User: The target is an SRPBCC family protein from Skermania.

Target sequence: MVEIHVVEVTDAPVEIAFDYVANYENFPKFMYGMSALKPTTPDNTRGLGATFEGGMQLGPVHLKSTVETIEYEENKVLAVDSIKGFDVDMKFKFTPVDEHHAEVDAYVTYRLPGGIAGKALGKTIEPFVKIAVKYSTHELKKQIAEQYEQRKAG

Starting minibinder: WEERLERFLEAFEEAFREFLRMRKVVDGDTDSRMTVKGEDGETKEYTPSDPDDIRGVKIYLLTTLLREYLQ

Computed backbone of the complex, before any changes:
């Protein structure tokens, strides 16, 4: 099991940062290699129990998962766990810093299947996953700031 | 044979170019901090310019693409 934790301060209020991450349509905009998420619970795409199918291309490796929102508290926390496919969990925690800034703590945990092939992939994929996560959170900060600027202009 | 080798080289070049693009972006980002708790339970702060990570990405791309090439 590998756990990655990124901390950054976004240039937007907590409600803007949370709203951006809570909208499933925004994930391909910042998550490296991610294809569009497909809701598998179409009547609930935002909140506890909201479930999505998605894919991620990490160089030559394509990973597919179905994830379910297991923790949801407006402006504070959003967490998803995999229920099918690649075993990945993601959690975002939000803390107000001031009127125009919010801290985001992003947690990504993944596990590879046992056996020789799974252990070999796990040993080699980690350096690529690490930079992809760091890059994705850099893009997340950028996208959140852009959304805040757009809302201020409009 | 030659066609499979060409596809391998193109796939490697593309994937490695993407890695370098991401590395350039993250090398300029001093505003975020990332830590990784690996399989051994040891937590380390991430450094994007770490030579061990660059070597690891090359190994990752070579091993995964060679598996696809040999299939």
């Amino acid at each position: 099991m590998v756990e990655i934790h990124v901390v950054e301060v976004t240039d937007a209020p907590v409600e803007i940062a949370f709203d951006y991450v809570a909208n499933y349509e925004n994930f391909p905009k910042f998550m490296y290699g991610m294809s569009a998420l497909k809701p598998t619970t179409p009547d609930n795409t935002r909140g506890l129990g909201a479930t999505f199918e998605g894919g991620m291309q990490l160089g030559p490796v394509h990973l597919k998962s179905t994830v379910e929102t297991i923790e949801y508290e407006e402006n504070k926390v959003l967490a998803v766990d995999s229920i099918k496919g690649f075993d990945v969990d993601m959690k975002f925690k939000f803390t107000p810093v001031d009127e125009h800034h919010a801290e985001v703590d992003a947690y990504v945990t993944y596990r590879l299947p046992g056996g020789i092939a799974g252990k070999a992939l796990g040993k080699t994929i980690e350096p690529f996953v690490k930079i992809a996560v760091k890059y994705s959170t850099h893009e997340l900060k950028k996208q959140i700031a852009e959304q805040y600027e757009q809302r201020k202009a409009g | 044979w030659e066609e499979r080798l060409e596809r391998f080289l193109e796939a490697f070049e593309e994937a490695f170019r993407e890695f370098l693009r991401m590395r350039k972006v993250v090398d300029g980002d001093t505003d975020s901090r990332m830590t990784v708790k690996g399989e051994d339970g040891e937590t380390k702060e991430y450094t994007p310019s770490d030579p061990d990570d660059i070597r690891g990405v090359k190994i990752y791309l070579l091993t995964t693409l060679l598996r696809e090439y040999l299939q």

Advisor: Every structure and binding effect here is computed by structure prediction rather than measured.

User: The first mutant is V26A/K37I/G56A. Binder V26, in helix 1, touches target I131, K134 and Y135; strand residue K37 pairs with target E3; and G56, in helix 2, grazes target T124 and P127. In which direction does it push predicted binding?

Advisor: Upward, so it becomes the parent. A26 keeps only K134, adding a backbone hydrogen bond, I37 preserves the pairing, and A56 rests against P127. Alanine may steady helix 2 and isoleucine the strand, though their contributions can't be separated.

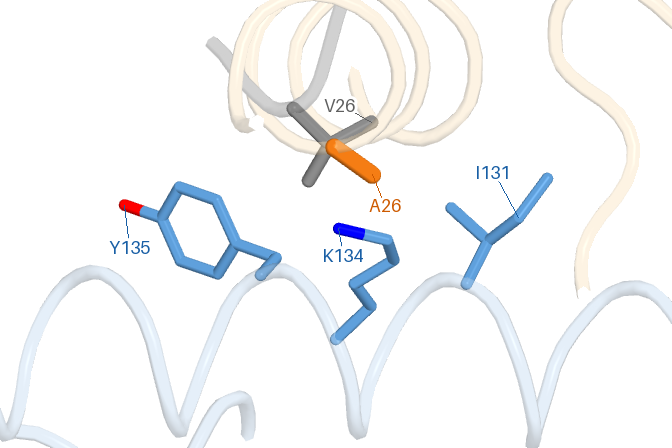
V26A beside target I131, K134 and Y135, with the old side chain gray, the new one orange and target residues blue. The close-ups each come from a single predicted structure, whose polar contacts are dashed; a bond that most other predictions lack is treated as absent in the text.

User: Binder F19 and M22, in helix 1, share target F128. F19 also meets I131, M22 meets Y32, A132 and Y135, and A26 meets K134. What's the predicted binding outcome of F19W/M22S/A26N?

Advisor: A large reduction, with no reliable bound structure. Serine probably leaves the hydrophobic patch underfilled, and tryptophan may crowd it.

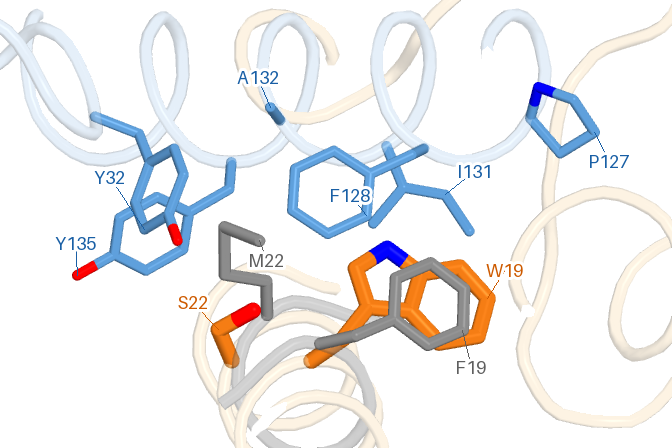
M22S and F19W overlaid on the parent's pose, near target Y32, F128, I131 and Y135.

User: Binder loop residue Y46 lies against target I131 and K134, while L61 and L65 in helix 2 touch target P60. Predicted gain, loss or no change from Y46D/L61F/L65M?

Advisor: A large loss. D46 forms a salt bridge with K134, F61 adds G59 and F128, and M65 keeps P60. The new contacts may not make up for losing the ring against I131.

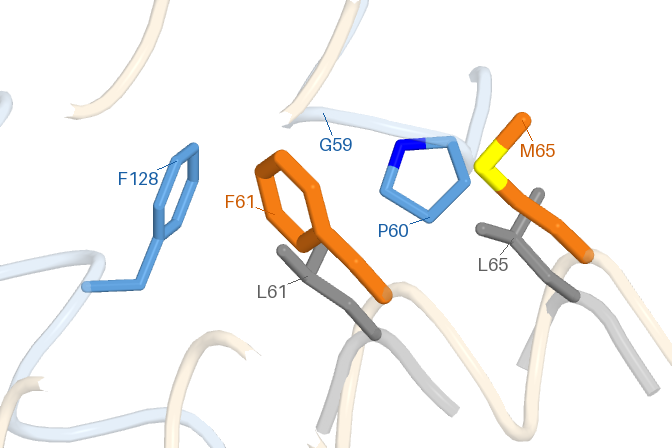
L61F and L65M with target G59, P60 and F128.

User: Binder R23, in helix 1, touches target I131, and strand residue V36 touches target I4 and K130. Which way does R23E/V36I push predicted binding?

Advisor: Sharply downward, leaving the placement uncertain. Glutamate may cover I131 less well, or isoleucine may overfill a snug site.

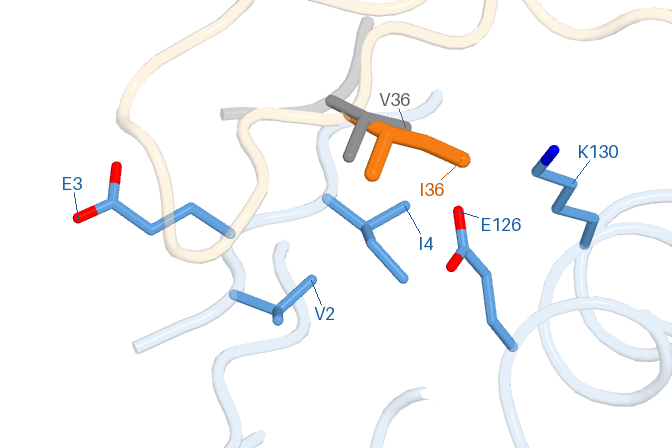
V36I near target I4 and K130.

User: Binder W1 has no stable target contact. Y60, in helix 2, hydrogen-bonds to the target's L58 backbone and nestles among P60, V61, L121, T124, I125 and F128. What's the predicted outcome of W1L/Y60F?

Advisor: An improvement, and this is the new parent. F60 gives up the hydrogen bond but keeps the packing, while L1 stays off the interface. This largely hydrophobic site plausibly prefers a ring without a hydroxyl, though W1L could contribute.

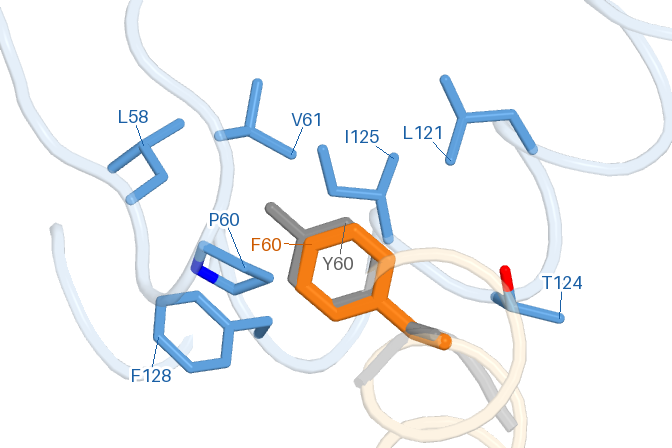
Y60F amid target L58, P60, V61, L121, T124, I125 and F128.

User: Binder F19 sits against target F128 and I131, while R33 and I37 pair through their backbones with target V7 and E3. Predicted gain, loss or no change from F19L/R33V/I37L?

Advisor: A large loss, with no convincing complex. Backbone pairing needs no particular side chain, but leucine favors strands less than isoleucine and may fill position 19 poorly.

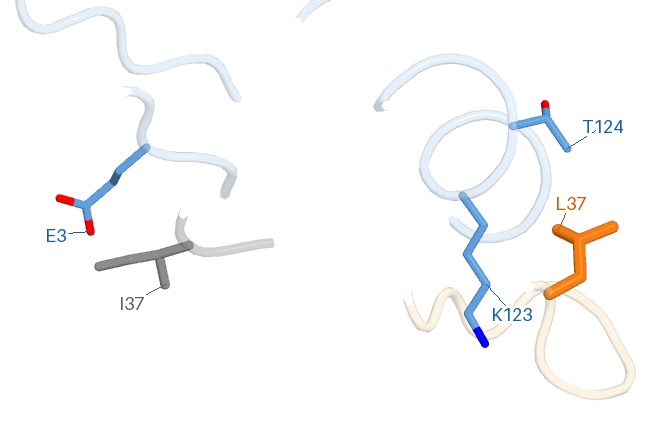
I37L overlaid on the parent's pose, with target E3, K123 and T124.

User: Binder A26 contacts target K134, and Y46 covers both I131 and K134. Where does A26S/Y46G send predicted binding?

Advisor: Far downward. S26 adds a hydrogen bond to the target's Y135 backbone, but G46 makes no lasting contact. As with Y46D, binder S32 loses its hydrogen bond to K134 and M34 loses V133, suggesting that the ring supports its neighbors.

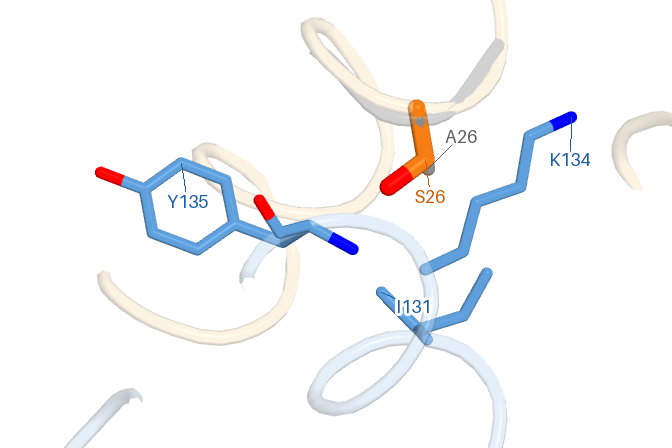
A26S beside target I131, K134 and Y135.

User: Binder A15, in helix 1, has no regular target contact, and strand residue G38 only brushes target M1, V2 and E126. What's the predicted outcome of A15N/G38S?

Advisor: An improvement, which carries forward as the parent. N15 reaches target G59 and S38 hydrogen-bonds to E126. Binder E18 also gains a hydrogen bond to Y32, while A26 loses one to K134 and D29 one to H138. Both changes may help by putting small polar groups within reach of the target.

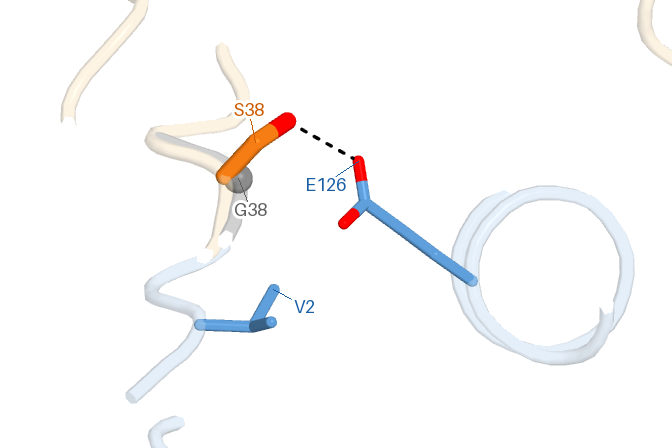
G38S with target V2 and E126.

User: Neither binder S49, in a loop, nor I54, in helix 2, keeps contact with the target. Predicted gain, loss or no change from S49L/I54E?

Advisor: A large loss. L49 reaches target P127 and I131, and E54 stays out of contact, but binder D53 loses its salt bridge with K130. The changes may disturb how the start of helix 2 sits.

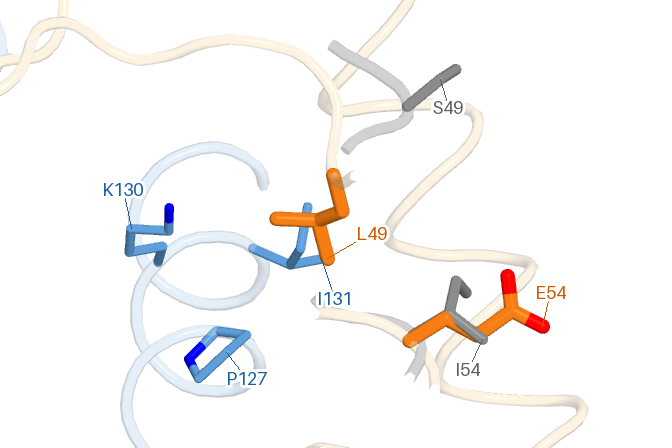
S49L and I54E near target P127, K130 and I131.

User: Binder F19 touches target F128 and I131, R21 in helix 1 hydrogen-bonds to Y135, and V57 in helix 2 touches P127 and F128. In which direction does F19G/R21W/V57W push predicted binding?

Advisor: Steeply downward, without a dependable pose. Glycine likely leaves a cavity and weakens the helix, while the tryptophans may be too bulky.

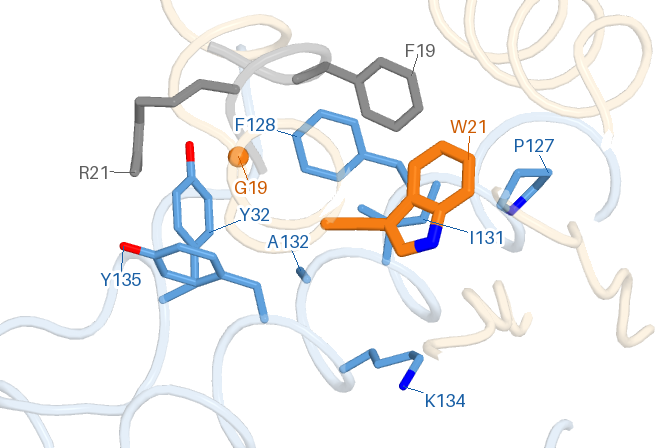
F19G and R21W overlaid on the parent's pose, near target F128, I131 and Y135.

User: Binder Y46 lies on target K130, I131 and K134, and T64 in helix 2 touches P60. What's the predicted outcome of Y46F/T64P?

Advisor: A large reduction, and the binder finds no clear position. Proline may break helix 2, though the missing hydroxyl could also matter.

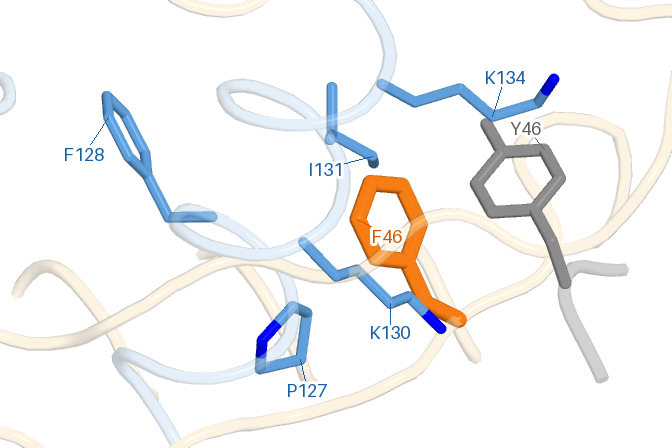
Y46F overlaid on the parent's pose, near target K130, I131 and K134.

User: Binder E18, in helix 1, hydrogen-bonds to target Y32, and R33 pairs with target V7. Predicted gain, loss or no change from E18F/R33Y?

Advisor: A large loss, with no trustworthy structure. Phenylalanine can't make that hydrogen bond, but earlier parents lacked it too, so aromatic bulk or the lost charges may matter more.

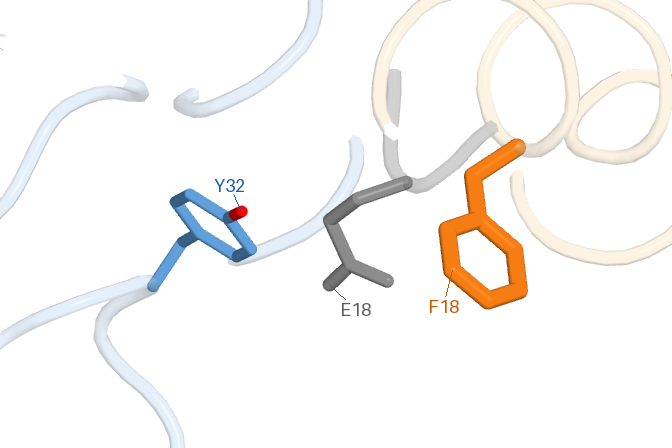
E18F overlaid on the parent's pose, beside target Y32.

User: Y46F/T47A/T64P again alters the binder's contacts with target K130, I131, K134 and P60, adding loop residue T47, which has no steady partner. Which way does predicted binding move?

Advisor: Far downward, again with no settled pose. T47A doesn't rescue the other two changes, and proline remains a likely cause.

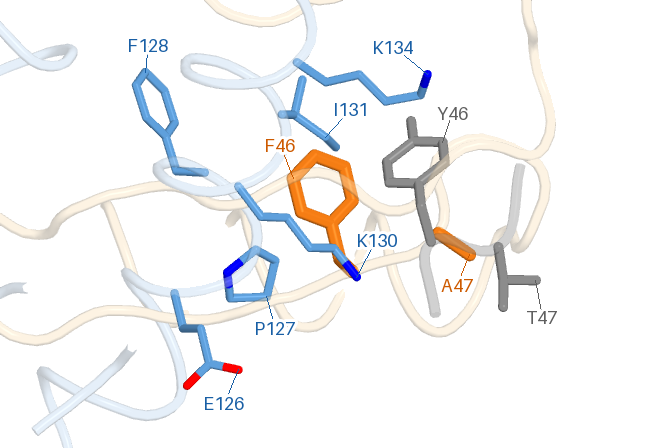
Y46F and T47A overlaid on the parent's pose, near target K130, I131 and K134.

User: Binder A26 touches target K134, and strand residue M34 lies among target I4, V6, K130, V133 and K134. What's the predicted outcome of A26Q/M34D?

Advisor: A large reduction, leaving the complex uncertain. Despite the nearby lysines, aspartate probably suits this greasy groove poorly, and glutamine may crowd position 26.

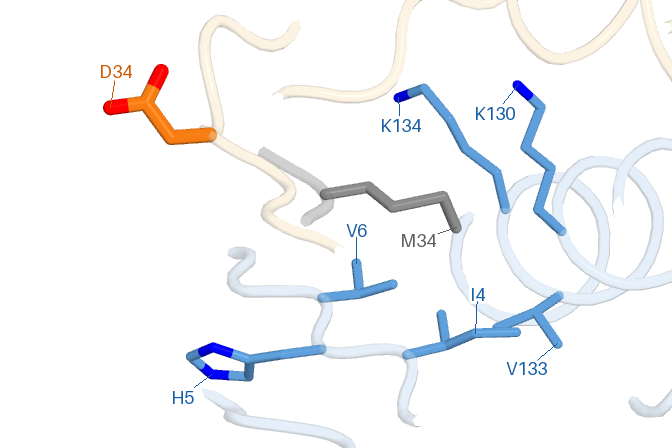
M34D overlaid on the parent's pose, among target I4, V6, K130, V133 and K134.

User: Binder E18 bonds to target Y32, Y46 covers K130, I131 and K134, and I54 sits off the interface. Predicted gain, loss or no change from E18D/Y46F/I54E?

Advisor: A large loss, with no credible placement. Aspartate may fall short of Y32, or E54 may unsettle the binder's fold. Y46F fares badly here without proline, but is never tested alone.

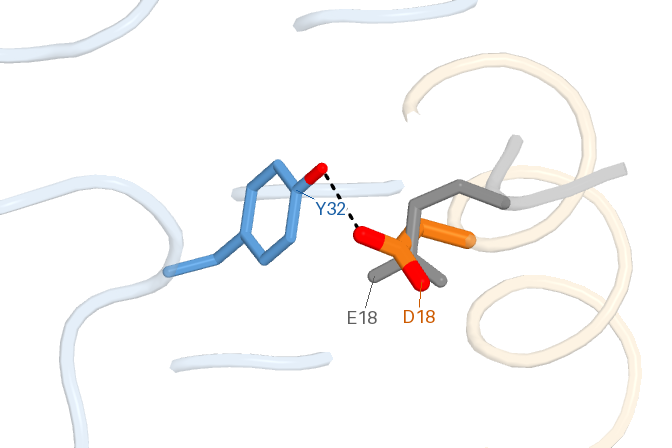
E18D beside target Y32.

User: Binder M34 spans the groove from target I4 to K134, and F60 fills the site between target P60 and F128. In which direction does M34V/F60T push predicted binding?

Advisor: Sharply downward. V34 loses I4 and K130, T60 retains only T124 and F128, and binder F19 and M22 both slip off F128. The shorter side chains probably underfill both sites.

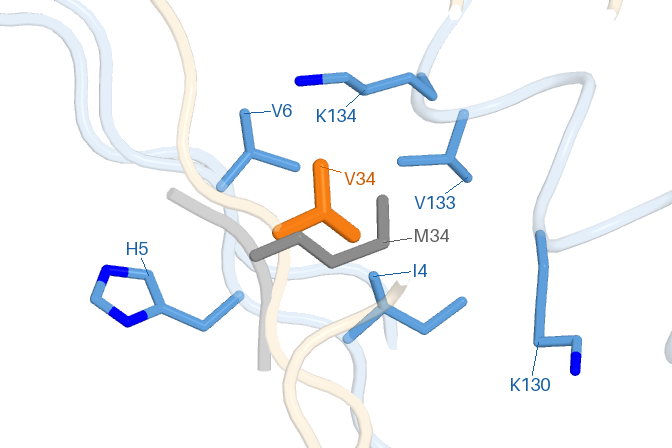
M34V among target I4, V6, K130, V133 and K134.

User: Which design is best overall, and what does this target want?

Advisor: The best carries W1L/A15N/V26A/K37I/G38S/G56A/Y60F. It has a confidently modelled interface and is predicted to bind far better than the start.

Final sequence: LEERLERFLEAFEENFREFLRMRKVADGDTDSRMTVISEDGETKEYTPSDPDDIRAVKIFLLTTLLREYLQ

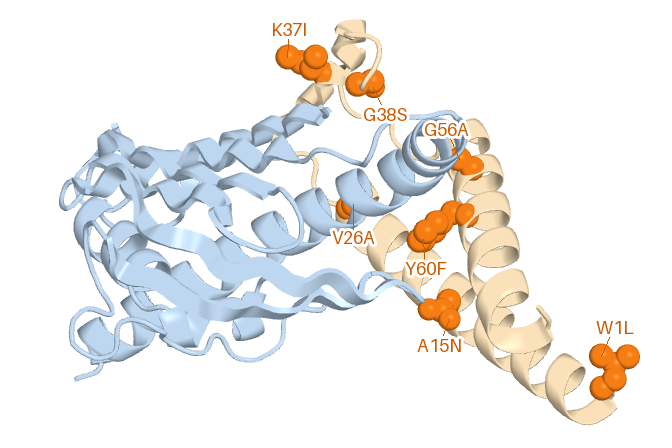
The final complex, with the target pale blue, the binder pale orange and side chains that differ from the start as orange spheres.

The predictions favor a binder strand, positions 33 to 37, paired with the target's E3, H5 and V7, with a long nonpolar side chain like M34 reaching into the adjoining groove. They favor hydrophobic cover of the target helix around F128 and I131, from binder F19, M22, Y46 and V57, and phenylalanine at 60 beside target P60 and V61.

Small residues suit binder positions 26 and 56. Polar contacts complete the interface, joining binder E18 to target Y32, R21 to Y135, D31 to K141, S38 to E126 and D53 to K130.

The predictions argue against shrinking or charging the hydrophobic anchors, replacing Y46, putting proline in helix 2, or adding bulk merely to gain contacts. Since every mutant combines changes, these preferences for individual positions remain inferences.